The binder covers the edge of a β-sheet, the loop joining two of its strands, and the neighbouring helical surface of a bacterial DRBM domain-containing protein. This patch mixes acidic side chains with hydrophobic ones.

Target sequence: MNTLSYLQFFEGLAEKMQGSFSTERVSSKLVHPGDDGVQYTYRCWFEDNDISVVGQGQSRKEALHSLYRKLHKFS

Starting antibody Fv: VH: EVQLVESGAEVKKPGSSVKVSCKASGGTLSSRAISWVRQAPGQGLEWMGGIATTYDTTNYAQKFQGRVTITADRSTSTVYMELSGLRSEDTAVYYCARAIFHRGSVGYDLWGRGTLVTVSS VL: QSVLTQPPSASGTPGQRVTISCSGSSSNIGINFVYWYQQLPGTAPKLLIYRNNERASGVPDRFSGSKSGTSASLAISGLRSEDEADYYCATGSGDSLSAVFGGGTKLTVL

Modelled complex:
Amino acid sequence: MNTLSYLQFFEGLAEKMQGSFSTERVSSKLVHPGDDGVQYTYRCWFEDNDISVVGQGQSRKEALHSLYRKLHKFS
Amino acid sequence: EVQLVESGAEVKKPGSSVKVSCKASGGTLSSRAISWVRQAPGQGLEWMGGIATTYDTTNYAQKFQGRVTITADRSTSTVYMELSGLRSEDTAVYYCARAIFHRGSVGYDLWGRGTLVTVSS
Amino acid sequence: QSVLTQPPSASGTPGQRVTISCSGSSSNIGINFVYWYQQLPGTAPKLLIYRNNERASGVPDRFSGSKSGTSASLAISGLRSEDEADYYCATGSGDSLSAVFGGGTKLTVL
Repeated sequence: MNTLSYLQFFEGLAEKMQGSFSTERVSSKLVHPGDDGVQYTYRCWFEDNDISVVGQGQSRKEALHSLYRKLHKFS
Repeated sequence: EVQLVESGAEVKKPGSSVKVSCKASGGTLSSRAISWVRQAPGQGLEWMGGIATTYDTTNYAQKFQGRVTITADRSTSTVYMELSGLRSEDTAVYYCARAIFHRGSVGYDLWGRGTLVTVSS
Repeated sequence: QSVLTQPPSASGTPGQRVTISCSGSSSNIGINFVYWYQQLPGTAPKLLIYRNNERASGVPDRFSGSKSGTSASLAISGLRSEDEADYYCATGSGDSLSAVFGGGTKLTVL
């Protein structure tokens, strides 16, 4: 699935389950000497009254995919 | 005000089973996650397992795997915990607790009064 | 042998401030919120603090929580005799519903 398809899926699921879906980008320090940039960690959450699941990755798509895989055990 | 009402105290023989119920009063447990937590006399709190009732998904602490079964009856807003192969060390107060969630973490905002299960010969 | 380590006891006199520590690891406190429960003698636990430092409804502001790295702390200022109870830290994962509790701290008010 692409990023748009993931977002549509989770927003639809949140509406169906009367839950919430959220995303964020977290900046972090350089982890290696000599690196020139800020590294980002992408997080997303699906949460209802029964479960609360976090997806995480080094890109928005990777975090959404992580969340999607974790939600499979509740299908 | 929602309350969790647990079944009454039980006295059991070693090797038998016990089934404790937990029912919402003044609300519902439909679409709520419930955990069972026990406390042996003079000891701390020990998580046994939980159920996500919408998804009918259970998880059990490894210590109790194979001996504990948690089920839900959504029509009566009742959750059950059954523990088999009882031993004297299973003597404890058994609490049901309603889960709340915060960004992937779980806590318990409502607790039953507890059910004393005594295992003796 | 609790995964979360608390001192087994703590004490203070009325009006004092006491703290109760909770030591965990990167796999629990390091990634999840800490919750605190008060258990008065003969009663069920009651949620006191959630999300590391948020007070549950009806909890007086003399109770406060904090988290640093893999450790958490509960502070009780203006200690009162009714604060005499057992206190448990806990953390858990919302996808597995699993929780771990500290061993508990018996607080005595002298």

All structures and effects here come from computational prediction, not experiment. Binder residues carry H: or L: for the heavy or light chain and are numbered sequentially along each; target residues have no prefix. Each mutant is compared with the parent sequence, the best design up to that point.

## H:Thr54, H:Arg103 and H:Ser105

How would H:Thr54 to Asp, H:Arg103 to Leu and H:Ser105 to Gln change engagement with the target? They are predicted to weaken it. The threonine's hydrogen bond to Asp50 gives way to a carboxylate that probably repels it. Leucine loses arginine's salt bridge to Glu24, packing on Trp45 and backbone bond to Glu47. Glutamine, like serine, only grazes Ser52.

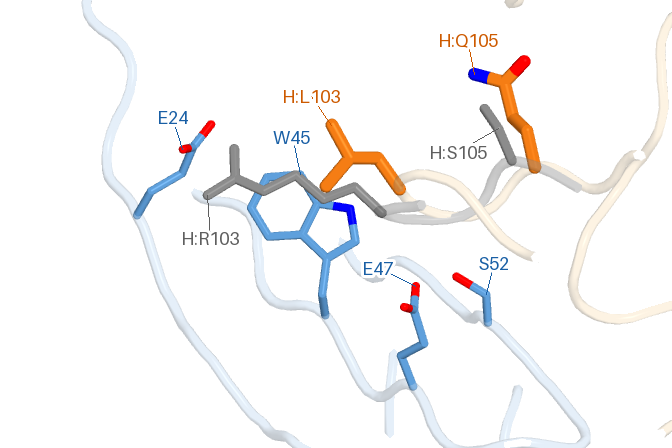
H:Arg103 to Leu and H:Ser105 to Gln near Glu24, Trp45, Glu47 and Ser52, with old side chains gray, new ones orange and target residues blue. These views use one predicted model apiece and draw its polar contacts as dashes; only those that persist from model to model count as bonds in the text.

## H:Arg103, L:Asn52 and L:Gly94

What do H:Arg103 to Gly, L:Asn52 to Asp and L:Gly94 to Ala do to complex formation? It is predicted to be strongly disfavoured, with no reliable binding arrangement. In the parent, L:Gly94 pairs backbone to backbone with Ser52, where even a methyl group might intrude. Glycine also removes the side chain lying on Trp45, while L:Asn52 has no stable contact to lose.

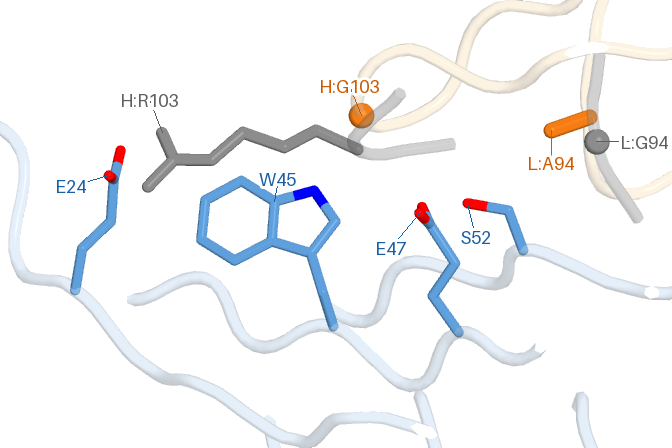
H:Arg103 to Gly and L:Gly94 to Ala, with Glu24, Trp45, Glu47 and Ser52.

## H:Arg32, H:Tyr55 and H:Thr57

Could H:Arg32 to Val, H:Tyr55 to Val and H:Thr57 to Ile give a tighter hold? No, the predicted hold is far looser, and the binder's placement becomes uncertain. In the parent, H:Tyr55 lies against Met17, Asp48, Asp50, Ile51 and Phe74 and hydrogen-bonds to Asp48, a span valine is unlikely to cover. H:Arg32 rests on Asn49 and H:Thr57 on Phe74, so those edits may matter too.

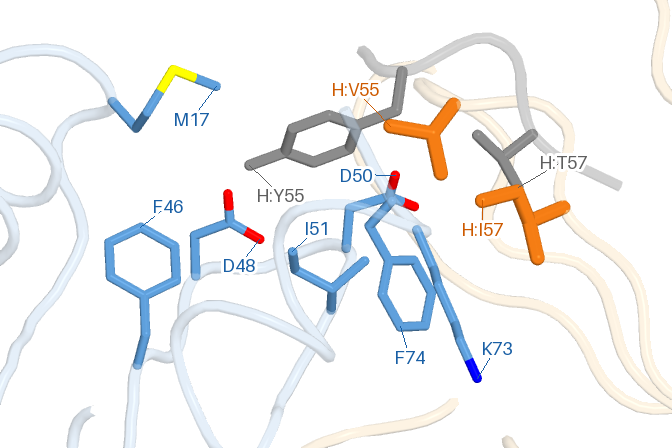
H:Tyr55 to Val and H:Thr57 to Ile, with Met17, Asp48, Ile51 and Phe74.

## H:Ser31, H:Tyr55 and H:Phe101

How would H:Ser31 to Gly, H:Tyr55 to His and H:Phe101 to Leu affect engagement? The model has it weakening greatly. Histidine keeps the Asp48 bond and the hydrophobic neighbours but no longer packs on the aspartates. Leucine, in CDR-H3, loses phenylalanine's reach to Glu47 and Asn49. Position 31 stays peripheral, yet H:Arg32 and H:Ala33 lose their backbone bonds to Asp50, suggesting a loosened grip on the target's loop.

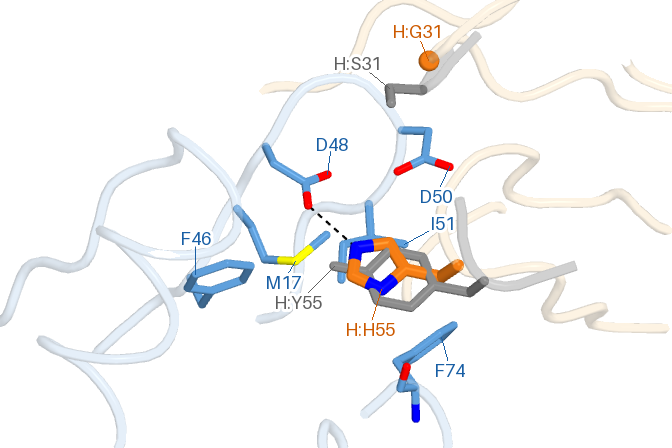
H:Tyr55 to His and H:Ser31 to Gly, with Met17, Asp48, Asp50 and Phe74.

## H:Tyr55

What does H:Tyr55 to Val alone mean for complex formation? It is predicted to be disfavoured. Valine retains only the Phe74 contact, and nearby residues lose some of their hold on Asp50. New hydrogen bonds elsewhere apparently cannot replace a ring that joins the target's loop to its helices.

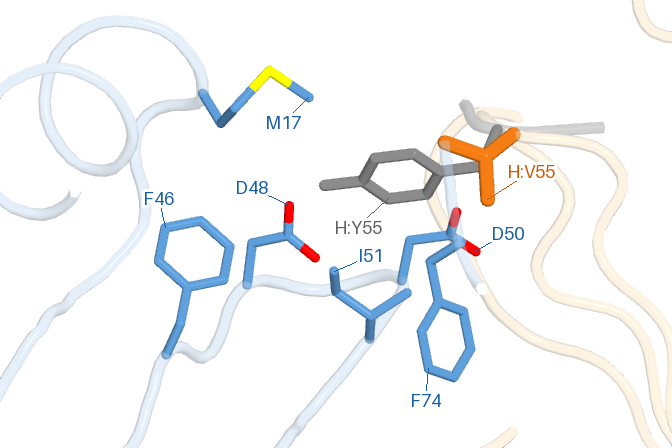
H:Tyr55 to Val, with Met17, Asp48, Ile51 and Phe74.

## H:Ser31, H:Gly104 and L:Leu97

Could H:Ser31 to Glu, H:Gly104 to Lys and L:Leu97 to Arg tighten the hold? No, a much looser hold is expected, and no dependable complex emerges. The parent's H:Gly104 bonds to Ser52 through its backbone, perhaps leaving no room for lysine. The other two positions lie at the fringe of Asp50, where glutamate could be repelled and arginine crowded.

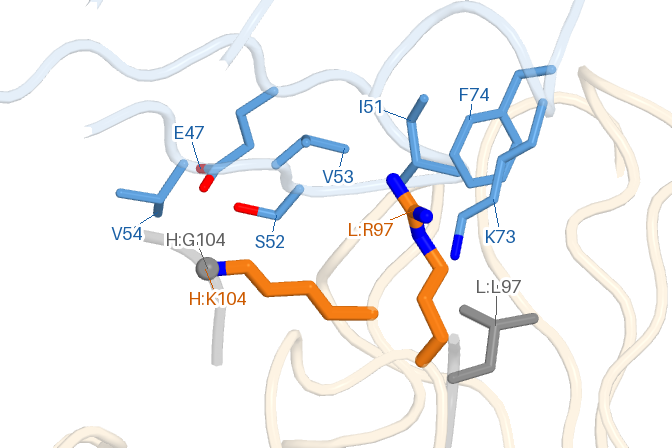
H:Gly104 to Lys and L:Leu97 to Arg, laid onto the parent's pose, with Glu47, Ile51 and Ser52.

## H:Thr58

How would H:Thr58 to Ala change engagement? It is predicted to strengthen it. Neither residue makes a lasting target contact at this CDR-H2 position, so the contacts offer no explanation. This mutant becomes the parent sequence.

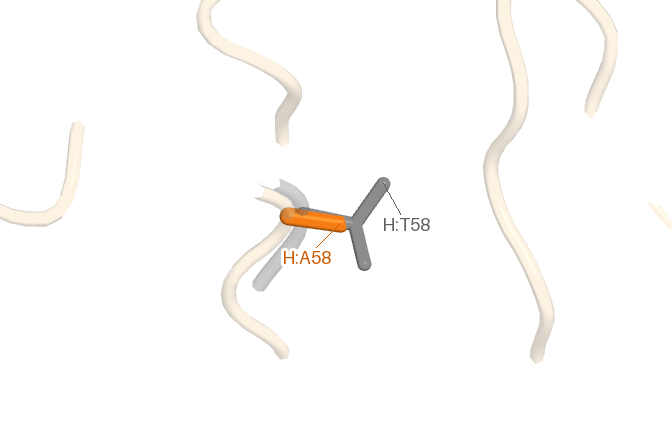
H:Thr58 to Ala, with no target residue near enough to draw.

## H:Ala33, H:Ala52 and H:Tyr55

How does complex formation respond to H:Ala33 to Asn, H:Ala52 to Pro and H:Tyr55 to Met? It is heavily disfavoured in the prediction. Asparagine adds a bond to the Asp50 backbone, but proline gives up alanine's packing on that residue, and methionine keeps only Phe74. The pairing of L:Gly94 with Ser52 also goes. A new salt bridge from L:Asp95 to Lys70 seems insufficient compensation.

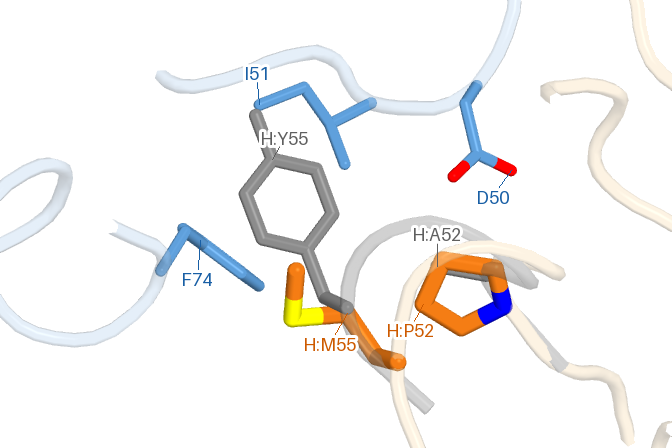
H:Tyr55 to Met and H:Ala52 to Pro, with the parent laid onto the new pose, beside Asp50, Ile51 and Phe74.

## H:Ser31, H:Thr54 and H:Phe101

Could H:Ser31 to Val, H:Thr54 to Arg and H:Phe101 to Asn produce a tighter hold? No, the modelled hold is looser. Valine remains marginal. Arginine might seem a natural partner for Asp50, but it bonds to the Met17 backbone instead, and threonine's side-chain bond is lost. Asparagine bonds to the Asp50 backbone yet covers less of the loop than phenylalanine. L:Gly94 and L:Asp95 also release Ser52.

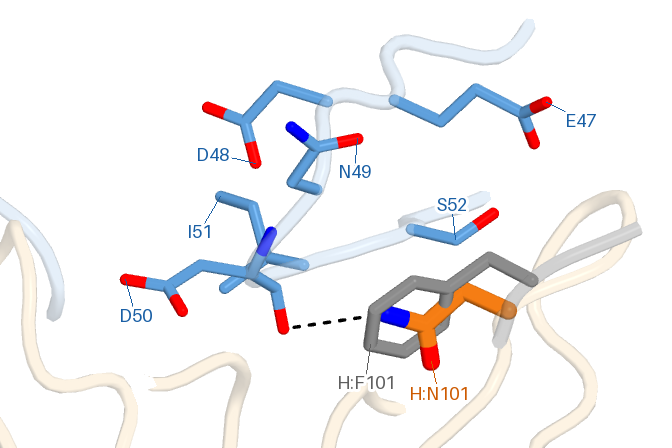
H:Phe101 to Asn, with Glu47, Asn49, Asp50, Ile51 and Ser52.

## L:Leu97

What would L:Leu97 to Ile do to engagement? Predicted engagement is about unchanged. Leucine brushes Asp50, and isoleucine brushes Asp50 and Ile51. A similar hydrophobic side chain seems to serve equally at this rim position, and the parent keeps leucine.

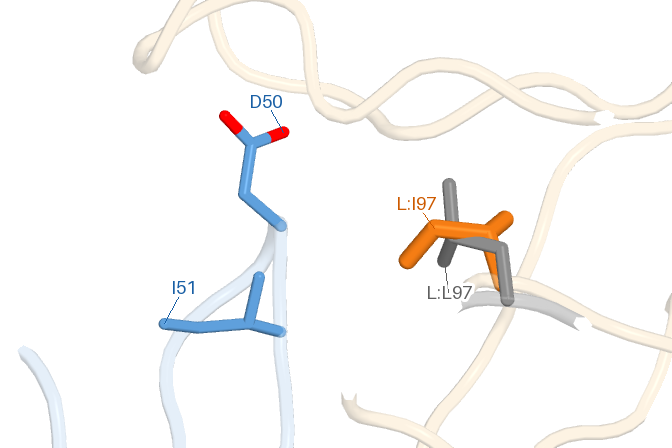
L:Leu97 to Ile, with Asp50 and Ile51.

## H:Tyr55

What follows for complex formation from H:Tyr55 to Thr? It is predicted to be strongly disfavoured. Threonine only skims Asp50, giving up the hydrophobic packing and the Asp48 bond, while H:Phe101 loses Glu47 and L:Asp95 loses Val53. A hydroxyl appears to be of little use here without the ring that carries it to its partner.

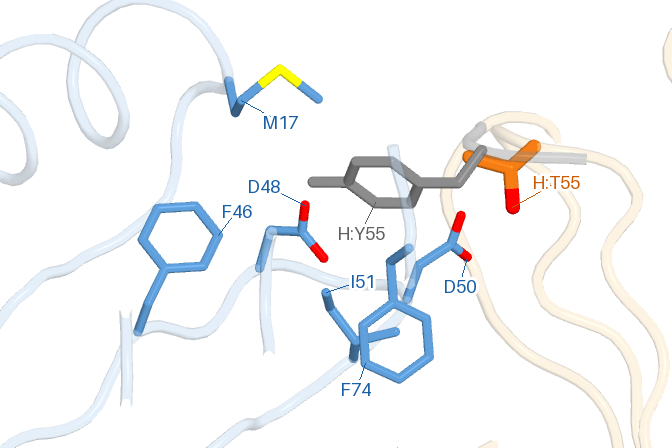
H:Tyr55 to Thr, with Met17, Asp48, Asp50 and Phe74.

## H:Ser31, H:Arg32 and L:Gly94

Could H:Ser31 to Gly, H:Arg32 to Glu and L:Gly94 to Thr tighten the hold? No, the computed hold is much looser. Position 31 changes little, but glutamate loses arginine's contacts with Asn49 and Asp50, plausibly repelled by the acidic loop. Threonine loses glycine's backbone pairing with Ser52, and neighbouring L:Asp95 lets go of Ser52 and Val53. New links to Lys70 and Lys73 do not offset this.

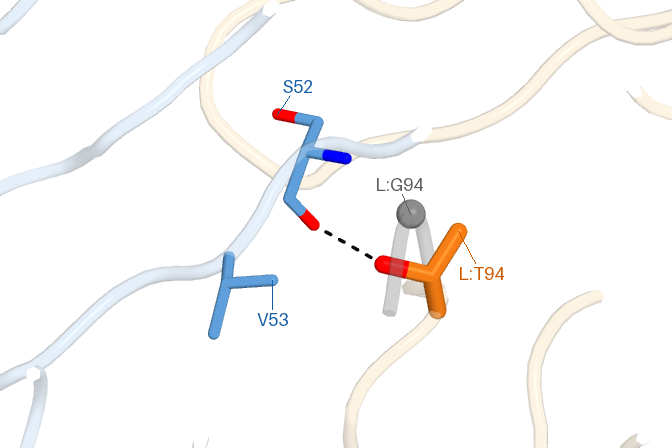
L:Gly94 to Thr, with Ser52 and Val53.

## H:Arg103

How would H:Arg103 to Lys alter engagement? The prediction leaves it much the same. Lysine drops the Glu24 salt bridge but keeps the Trp45 packing and the backbone bond to Glu47, adding one to Trp45. The salt bridge therefore looks dispensable. The parent is unchanged.

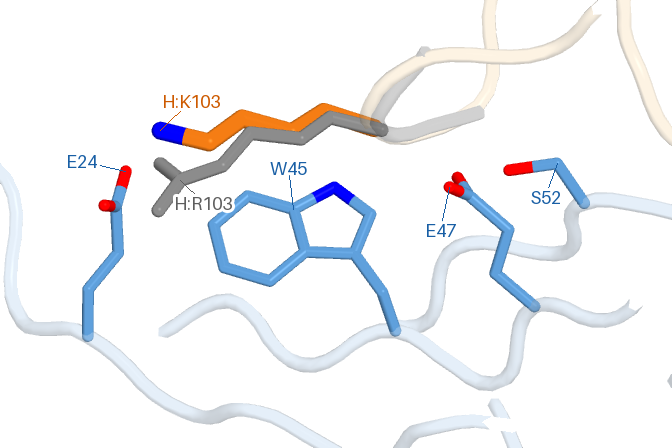
H:Arg103 to Lys, with Glu24, Trp45, Glu47 and Ser52.

## H:Ala33, H:Asn59 and H:Arg103

What do H:Ala33 to Gly, H:Asn59 to Ser and H:Arg103 to Thr mean for complex formation? It is predicted to be favoured. Glycine gives up packing on Asp50 but keeps its backbone bond there and pairs with the Asn49 backbone, perhaps by letting the loops approach more closely. Threonine holds Trp45 and Glu47 without the salt bridge, and serine, like asparagine, hardly reaches Lys73. The credit cannot be divided, and all three edits enter the parent sequence.

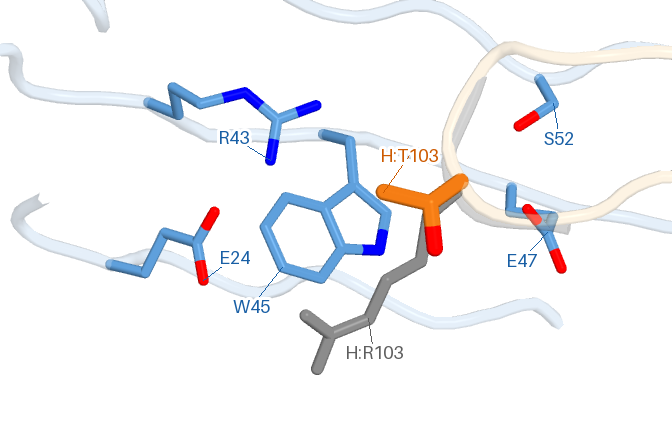
H:Arg103 to Thr, with Glu24, Arg43, Trp45 and Glu47.

## L:Leu97

Could L:Leu97 to Pro give a tighter hold? No, the predicted hold is far looser, with no trustworthy placement. Leucine's faint contact with Asp50 cannot explain this. Proline restricts the backbone and lacks an amide hydrogen, so it may distort CDR-L3, which presents L:Gly94 and L:Asp95 to Ser52.

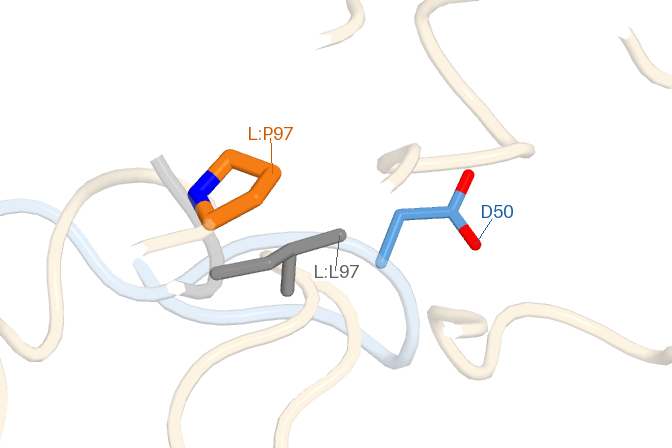
L:Leu97 to Pro, laid onto the parent's pose, with Asp50.

## H:Gly33, H:Thr54 and H:Thr103

How would H:Gly33 to Ala, H:Thr54 to Ser and H:Thr103 to Arg change engagement? They are expected to weaken it. Alanine regains packing on Asp50 but loses the Asn49 pairing. Serine preserves the Asp50 bonds but loses the Met17 contact that threonine makes in this parent. Arginine restores the Glu24 salt bridge, which is evidently not enough to offset the rest.

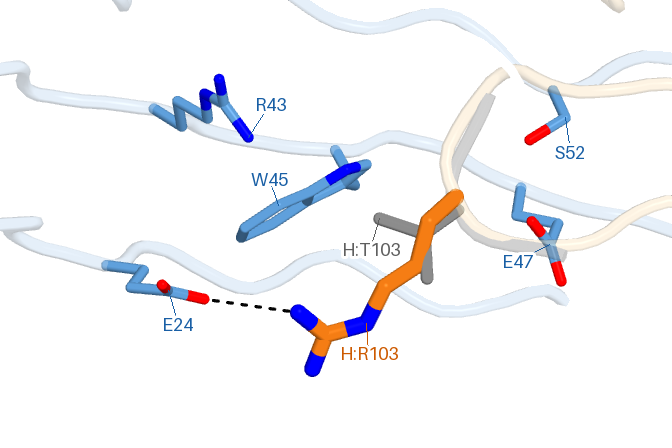
H:Thr103 to Arg, with Glu24, Arg43, Trp45 and Glu47.

## What the target asks of a binder

The best design carries H:Ala33 to Gly, H:Thr58 to Ala, H:Asn59 to Ser and H:Arg103 to Thr. It is predicted to bind better than the starting antibody, with moderate confidence in the modelled interface.

Its sequence: VH: EVQLVESGAEVKKPGSSVKVSCKASGGTLSSRGISWVRQAPGQGLEWMGGIATTYDTASYAQKFQGRVTITADRSTSTVYMELSGLRSEDTAVYYCARAIFHTGSVGYDLWGRGTLVTVSS VL: QSVLTQPPSASGTPGQRVTISCSGSSSNIGINFVYWYQQLPGTAPKLLIYRNNERASGVPDRFSGSKSGTSASLAISGLRSEDEADYYCATGSGDSLSAVFGGGTKLTVL

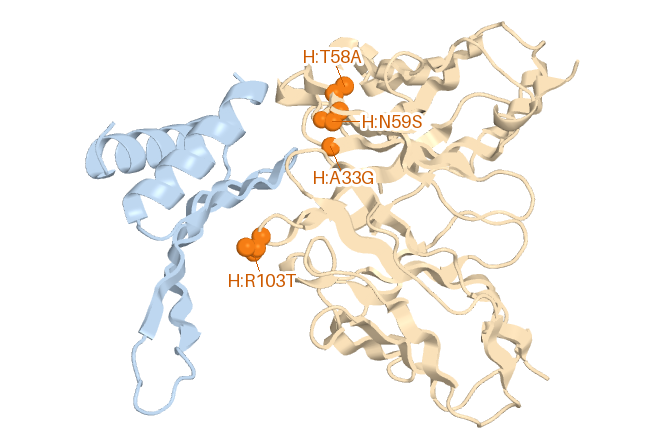
The whole final complex, with the target pale blue, the binder pale orange and side chains that differ from the start as orange spheres.

The predictions favour surrounding Asp50 with hydrogen bonds from the backbones of H:Arg32, H:Gly33 and H:Thr54 and from the threonine hydroxyl. They most clearly favour tyrosine at H:55, bonding to Asp48 while covering Met17, Ile51 and Phe74. Phenylalanine at H:101 appears to suit the stretch from Glu47 to Ser52, and H:103 seems to need packing on Trp45 and a backbone bond to Glu47 more than a positive charge.

Along the strand edge, the predictions favour keeping glycines at H:104 and L:94, whose backbones meet Ser52 alongside that of L:Asp95, though neither glycine is changed alone. They argue against small residues at H:55 and proline at L:97 and, less directly, against acidic side chains beside Asp50.